The surface this binder covers is the side of a target helix and the loops beside it, where leucine and tyrosine lie among charged and polar side chains. The target is an Abi-like protein from Gammaproteobacteria, possibly just one domain of it, and the binder is a helical minibinder of 70 residues. All structures and outcomes here are model predictions, not experimental results.

Target sequence: MTHPSIDLTNVALSLSETRLKTFQDYYGHPYCINSAMSLYGWNGQVSSAFMLPLHICEVIVRNAVHQVLTKTYGENWPWSEAFERSLPANGRYSPRRDLISARQRQTTTGKVIPELKFVFWQKMFTSRHKTRLWDAEILNTFPNGTAQLTAEQLLLNIYKSLESIRLIRNRIAHHEHLINRNLYDDYSNIVQLISYRCTDSVNWLKSIEQLSPLLSNKPNRQNIMRPLISGCHYQPVHRQIN

Starting binder sequence: MSERERALEAFLRGLAKMFEKYIQDSDNEENIREVSELYDAYLKAMEGKLSLEEFAERYEKLKKKLEAQA

Structure prediction before any mutation:
Amino acid sequence: MTHPSIDLTNVALSLSETRLKTFQDYYGHPYCINSAMSLYGWNGQVSSAFMLPLHICEVIVRNAVHQVLTKTYGENWPWSEAFERSLPANGRYSPRRDLISARQRQTTTGKVIPELKFVFWQKMFTSRHKTRLWDAEILNTFPNGTAQLTAEQLLLNIYKSLESIRLIRNRIAHHEHLINRNLYDDYSNIVQLISYRCTDSVNWLKSIEQLSPLLSNKPNRQNIMRPLISGCHYQPVHRQIN
Amino acid sequence: MSERERALEAFLRGLAKMFEKYIQDSDNEENIREVSELYDAYLKAMEGKLSLEEFAERYEKLKKKLEAQA
């Protein structure tokens, strides 16, 4: 059985000149389509592999907030007048308006929760909610975060971590490249946030995620940009030097 | 409570106010990045990896920059 050859020029034409130019320019050597396509493919694989860590983190954080809101305002917290008044009404994004919109089409808390935006859950970790929610609950809700942090520091650190997570999540959702980010820091931030609540979930995630191997195998310029002078041959074989 | 501990507590309160004003109710990505980096420096100062004097200089520099935006 014969495998068809792949014409990378046709692949590049079908994708977009503008999109590929970023990847061509990354190594400062634009004539190597193999390098651009390798990096483009790797970026796509990394973007896909981030989705599992991001999903697990978002679910864990959402469930943590849901638990605290249930304890504070009851099982029907989306319809609590006290909770609604605790939310800011103004600004370009308003958690109060998001809540009101999400609940008006739903009859149960479980159906409201998935309608709320990521930023809704993030803004629950603001100083506005410190006294009523987090002074009593943050150490119980995130029991592994306090070994080196006070409750107030943990609240600020969670908000900061969620902001970083929101930014990379949005880049992936909009098909924006990740190649200029410190992706190890992005992953480490996700893992750390999960660990504040559940170290078993971290260990489970590490046993099934595909991101770490991809990050260690980022295409690099030196492995692709070494042609032989006479009888130039492209060799994708990795050279092992001990 | 030592003078260092009192200073660190005061800086934490100031950082919480910066988060409220410049991250939590704002979409300004440069402000978000800079306040986040200042908080990282605060954690290093707590651990003794950055002097309190150097942290205080960074804190005041960013505070002035942010206030000038108003």
């Amino acid at each position: 059985m014969t495998h068809p050859s792949i014409d990378l020029t046709n692949v590049a034409l079908s994708l977009s000149e503008t999109r590929l130019k970023t990847f061509q320019d990354y190594y400062g050597h634009p004539y190597c389509i193999n390098s651009a396509m390798s990096l483009y493919g790797w970026n796509g694989q990394v973007s896909s592999a981030f989705m599992l860590p991001l999903h697990i983190c978002e679910v864990i954080v959402r469930n943590a907030v849901h638990q605290v809101l249930t304890k504070t305002y009851g099982e029907n917290w989306p319809w609590s007048e006290a909770f609604e008044r605790s939310l800011p009404a103004n600004g370009r994004y308003s958690p109060r308006r998001d809540l009101i919109s999400a609940r008006q089409r739903q009859t149960t808390t479980g159906k409201v929760i998935p309608e709320l935006k990521f930023v809704f859950w993030q803004k629950m970790f603001t100083s506005r909610h410190k006294t009523r929610l987090w002074d009593a609950e943050i150490l119980n809700t995130f029991p592994n975060g306090t070994a080196q942090l006070t409750a107030e520091q943990l609240l600020l650190n969670i908000y900061k971590s969620l902001e970083s997570i929101r930014l990379i999540r949005n880049r992936i959702a909009h098909h924006e490249h990740l190649i200029n980010r410190n992706l190890y820091d992005d992953y480490s931030n996700i893992v750390q946030l999960i660990s504040y609540r559940c170290t078993d979930s971290v260990n489970w995630l590490k046993s099934i995620e595909q991101l770490s191997p991809l990050l260690s195998n980022k295409p690099n310029r030196q492995n692709i940009m070494r042609p032989l002078i006479s009888g130039c041959h492209y060799q994708p074989v990795h050279r092992q030097i001990n | 409570m030592s003078e260092r501990e009192r200073a660190l507590e005061a800086f934490l309160r100031g950082l919480a106010k910066m988060f409220e004003k410049y991250i939590q109710d704002s979409d300004n990505e440069e402000n978000i990045r800079e306040v986040s980096e200042l908080y990282d420096a605060y954690l290093k100062a707590m651990e003794g990896k950055l002097s309190l004097e150097e942290f205080a200089e960074r804190y005041e520099k960013l505070k002035k920059k942010l206030e000038a935006q108003a």

Initially, the binder's first helix lies against the target's Glu152, Gln153, Leu156 and Tyr159, and its second runs past Gln153, Lys160 and Glu163. The connecting loop reaches the target's Lys123 and Thr126. Each trial mutates the binder and compares it with the baseline, the best design so far.

In the first trial, E29D lowers predicted binding. The binder's Glu29, in the second helix, only grazes the target's Leu167. Aspartate keeps the charge on a shorter side chain, yet the variant cannot be placed confidently. So faint a contact does not explain the loss.

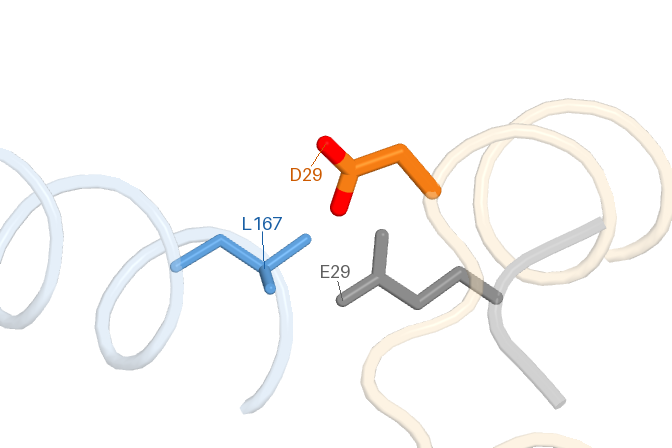
E29D near the target's Leu167, with the old side chain gray, the new one orange and target residues blue. Only one of the repeated predictions is pictured each time, with dashes for its possible hydrogen bonds; the text goes by what most predictions agree on, which may be fewer bonds.

The binder's loop is next changed by Q24E, with essentially no net effect on predicted binding. Glutamate keeps the backbone hydrogen bond to the target's Lys123 and the contact with Thr126. It leaves Tyr159 and hydrogen-bonds to the side chain and backbone of Ser127, an exchange that apparently evens out.

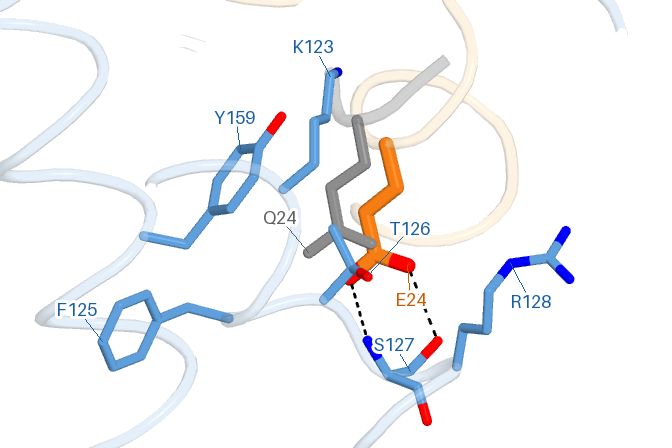
Q24E with the target's Lys123, Thr126, Ser127 and Tyr159.

M46K is predicted to weaken binding. The binder's Met46, in the second helix, rests against the target's Gln153, and with lysine no reliable arrangement emerges. Replacing a nonpolar contact with a charge may be costly in this setting.

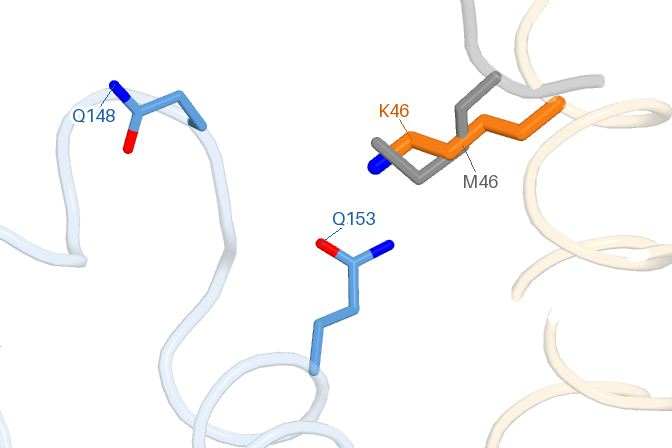
M46K with the target's Gln148 and Gln153.

Versus the baseline, the A16N variant is probably the weaker binder. Ala16, in the binder's first helix, sits against the target's Leu156, and the variant's position is uncertain. Asparagine is a poor helix former, which could contribute.

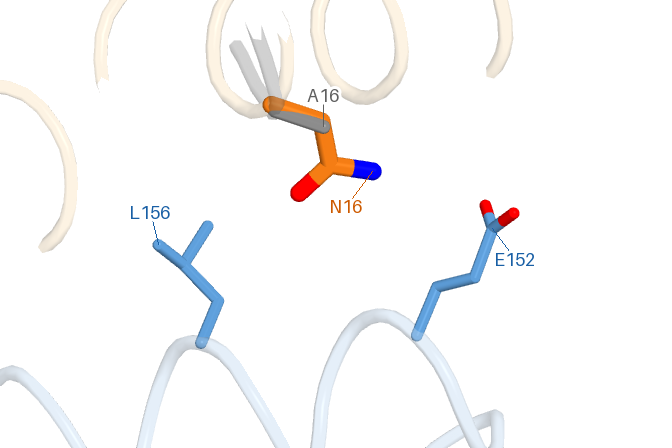
A16N with the target's Glu152 and Leu156.

With A16S at the same position, predicted binding holds. Serine merely brushes the target's Glu152 and Leu156, while the binder's Phe19 gains contact with Tyr159. Alanine's packing seems dispensable, and the starting design remains the baseline.

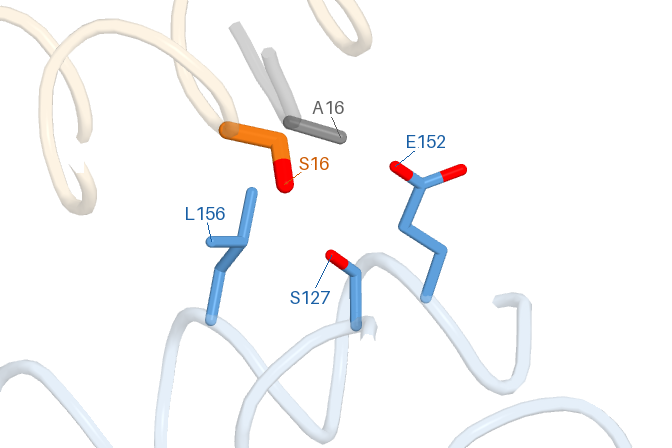
A16S with the target's Ser127, Glu152 and Leu156.

Here Q24E+V35F+M46K raises predicted binding. The binder's Glu24 again bonds to the target's Ser127, and Lys46 gives up the contact with Gln153. In the second helix, Phe35 reaches the target's Leu156, where valine had no lasting contact. The binder shifts, and its Phe19 trades Lys160 for Thr126 and Tyr159.

Since Q24E alone was neutral and M46K unfavorable, the new ring is a plausible source of the gain, but V35F is not tested alone. All three mutations enter the baseline.

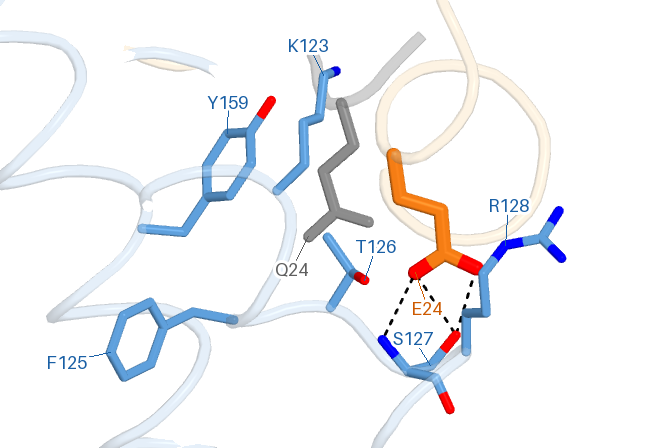
Q24E, from the combined variant, with the target's Lys123, Thr126, Ser127 and Tyr159.

The second helix is then changed by S36A, and a large enhancement of binding is predicted. The binder's Ser36 lies against the target's Glu163, whereas alanine fits against both Glu163 and Lys160. The binder's Ile23 also gains contacts with Lys123 and Tyr159. A small, helix-favoring side chain with no hydroxyl to bury probably lets the helices sit snugly. Ala36 is carried forward.

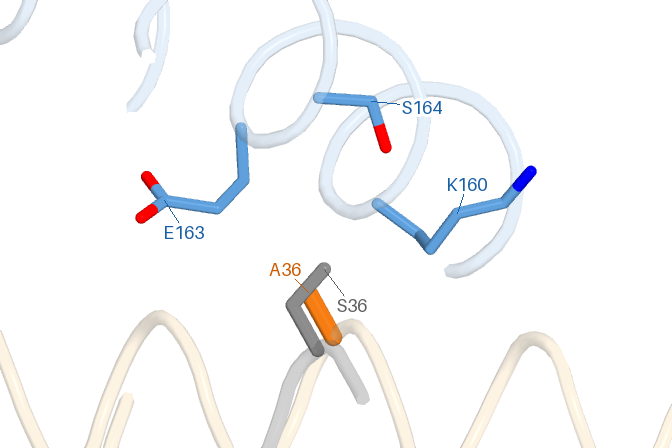
S36A with the target's Lys160, Glu163 and Ser164.

F19L+E29N+D40K is predicted to weaken binding greatly, and the complex cannot be modelled with confidence. In the baseline, the binder's Phe19 spans the target's Thr126, Leu156 and Tyr159, Asp40 forms a salt bridge with Lys160, and Glu29 is peripheral. Leucine offers less surface than the ring, and Lys40 would face a like charge, but the effects cannot be separated.

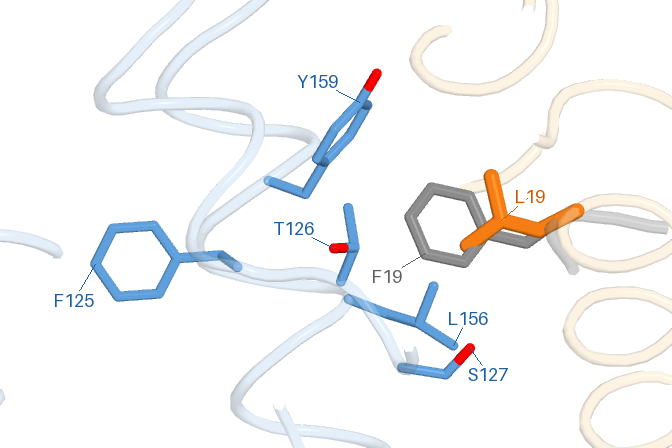
F19L, laid onto the baseline's pose, with the target's Thr126, Leu156 and Tyr159.

Against the baseline, the L12F variant is probably the stronger binder. Leu12, in the binder's first helix, now rests only on the target's Gln153, while phenylalanine covers Glu152 too. A broad ring can lie along the nonpolar stems of these polar side chains, which may outweigh the contacts that the binder's Ile23 loses. Phe12 joins the baseline.

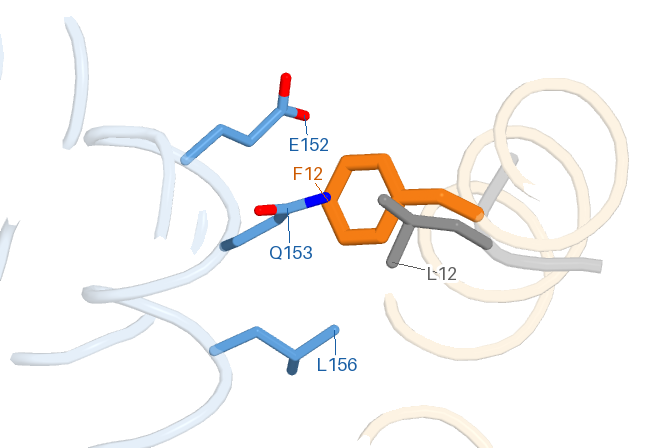
L12F with the target's Glu152, Gln153 and Leu156.

With Y39F, binding is expected to hold. Removing the hydroxyl from the binder's Tyr39, in the second helix, removes a hydrogen bond to the backbone of the target's Gln153. The ring still lies against Leu156, Asn157 and Lys160, suggesting that packing is its main contribution. The baseline keeps tyrosine.

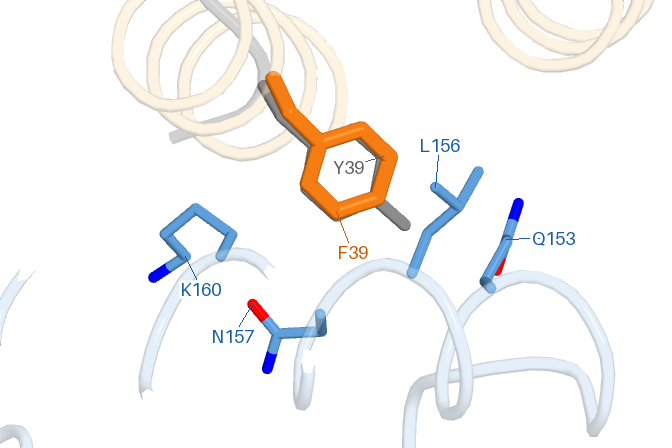
Y39F with the target's Gln153, Leu156, Asn157 and Lys160.

Here F19I+E24K+K46Y sharply lowers predicted binding, leaving no dependable model of the complex. The binder loses its Phe19 ring, the Glu24 carboxylate beside the target's Ser127, and the Lys46 side chain, which now bonds to the backbone of Gln148. Both variants lacking Phe19 fare poorly, although neither isolates it.

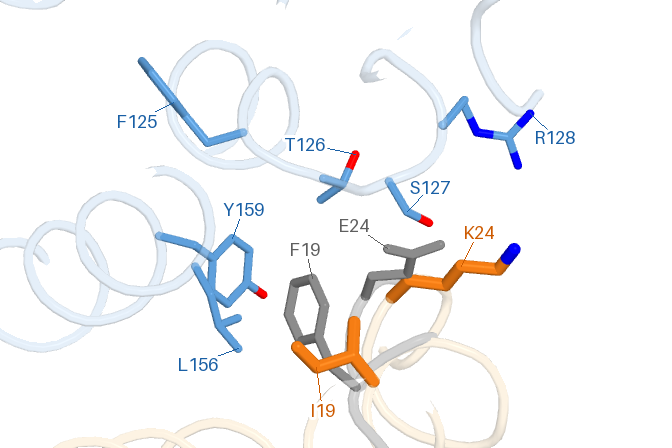
F19I and E24K, laid onto the baseline's pose, with the target's Thr126, Ser127, Leu156 and Tyr159.

The binder is changed by F12N, and severe impairment of binding is predicted. Phenylalanine covers the target's Glu152 and Gln153, but asparagine scarcely reaches Gln153. The order of phenylalanine, then leucine, then asparagine suggests that this position rewards nonpolar bulk despite its polar neighbors.

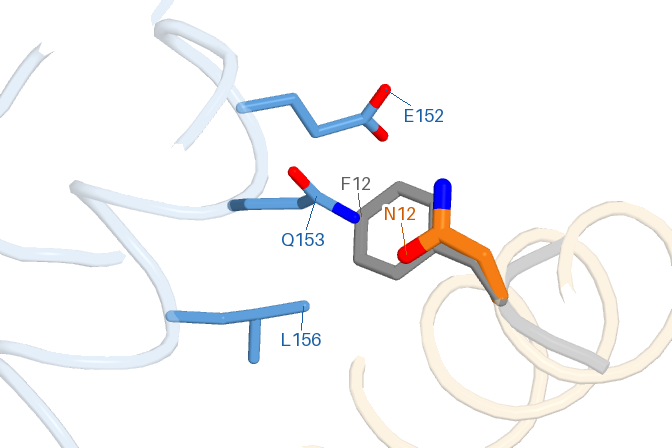
F12N with the target's Glu152, Gln153 and Leu156.

A16Q is predicted to leave binding about unchanged. By now the binder's Ala16 only skims the target's Glu152, and glutamine does the same. A new salt bridge from the binder's Asp27 to the target's Arg92 brings no evident gain. With serine and glutamine both tolerated, size or polarity alone cannot explain the earlier asparagine result. Alanine stays.

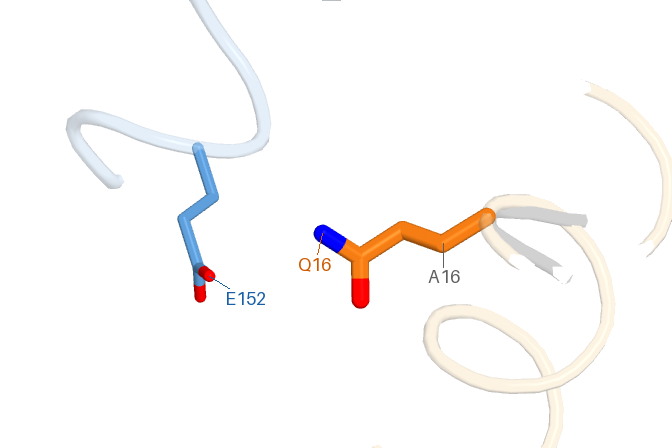
A16Q with the target's Glu152.

Versus the baseline, F12V+R13Q+L43A is probably a much weaker binder. Valine hardly reaches the target's Gln153, glutamine loses the salt bridge from the binder's Arg13 to Glu152, and alanine drops Leu43's faint contacts around Asn157. The result agrees with a need for bulk at position 12, though any of these mutations may contribute.

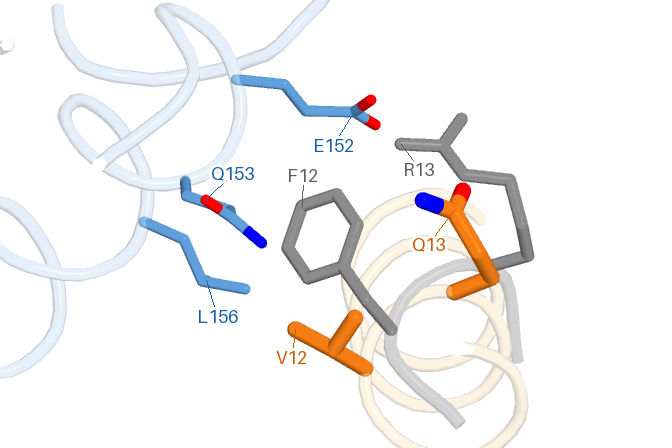
F12V and R13Q with the target's Glu152, Gln153 and Leu156.

With F35M, predicted binding worsens greatly. Methionine, like the original valine, fails to stay in contact with the target's Leu156, and the binder's Phe19 loses Thr126. This single mutation shows that Phe35 matters in the model. Its rigid ring may both reach the leucine and support neighboring side chains.

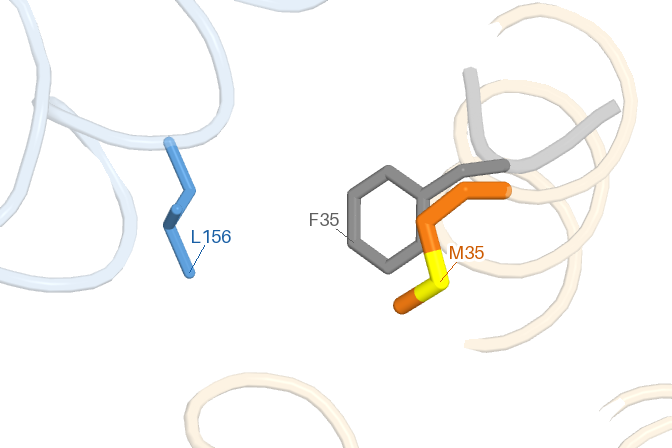
F35M with the target's Leu156.

Here A36Q lowers predicted binding substantially. Glutamine adds hydrogen bonds to the target's Ser164 and the backbone of Lys160, but the binder's Arg33 loses Leu167 and its Tyr39 loses the bond to Gln153. With alanine also preferred to serine, the likely reading is that this tight spot suits a small nonpolar group, and extra hydrogen bonds do not compensate.

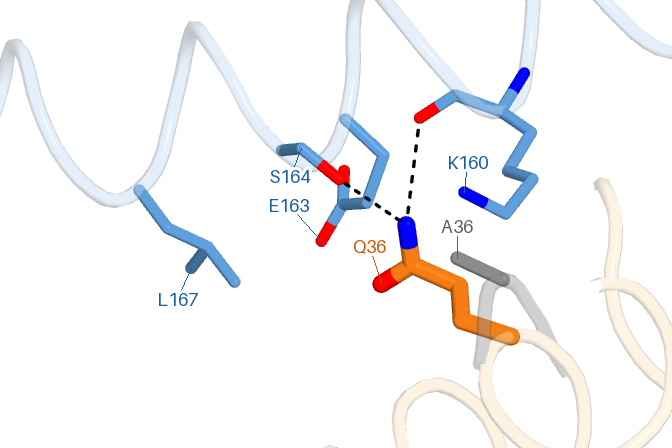
A36Q with the target's Lys160, Glu163, Ser164 and Leu167.

The binder's loop is changed by S26G, and enhanced binding is predicted. Ser26 makes only glancing contact with the target's Lys123, whereas Gly26 hydrogen-bonds to it through the backbone. The binder's Glu24 also settles against Ser127, although Tyr39 loses its bond to Gln153. Glycine's conformational freedom may let the loop fit more closely, and the mutation is kept.

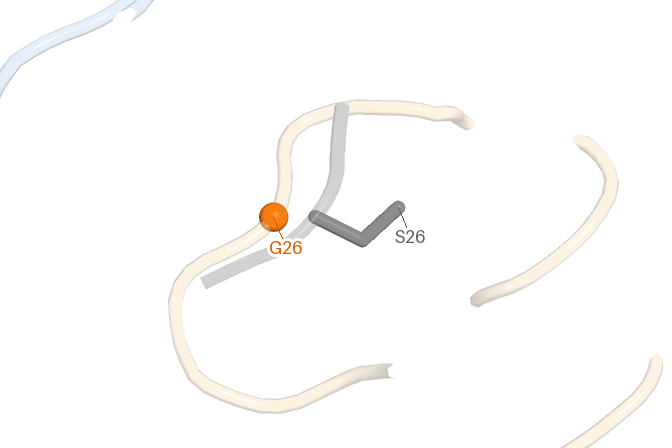
S26G, with no target residue close enough to be drawn.

The best design overall carries L12F+Q24E+S26G+V35F+S36A+M46K. It has a confidently modelled interface and is predicted to bind far better than the starting design.

Final binder sequence: MSERERALEAFFRGLAKMFEKYIEDGDNEENIREFAELYDAYLKAKEGKLSLEEFAERYEKLKKKLEAQA

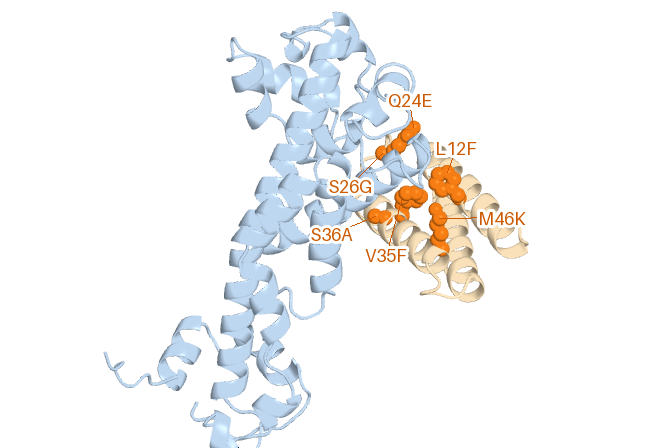
The whole final complex, with the target pale blue, the binder pale orange and side chains that differ from the start as orange spheres.

The predictions favor aromatic rings gathered around the target's Leu156. The clearest cases are the binder's Phe12, which also covers Glu152 and Gln153, and Phe35. Phe19 extends this cluster toward Thr126 and Tyr159, though it is only ever replaced alongside other mutations. At binder position 39, tyrosine and phenylalanine serve about equally.

Opposite the target's Lys160 and Glu163, the predictions favor alanine at binder position 36. In the loop they favor glycine at 26, whose backbone, like that of Glu24, bonds to the target's Lys123. Salt bridges from the binder's Arg13 to Glu152, Asp25 to Arg128 and Asp40 to Lys160 border the interface, but their individual worth is untested.

The modelled outcomes argue against small or polar residues at binder position 12, methionine at 35, and serine or glutamine at 36. Asparagine at 16 and aspartate at 29 are also disfavored, for less clear reasons, and lysine at 46 is costly when introduced alone. Across these predictions, close packing and a well-fitted loop appear to count for more than added side-chain hydrogen bonds.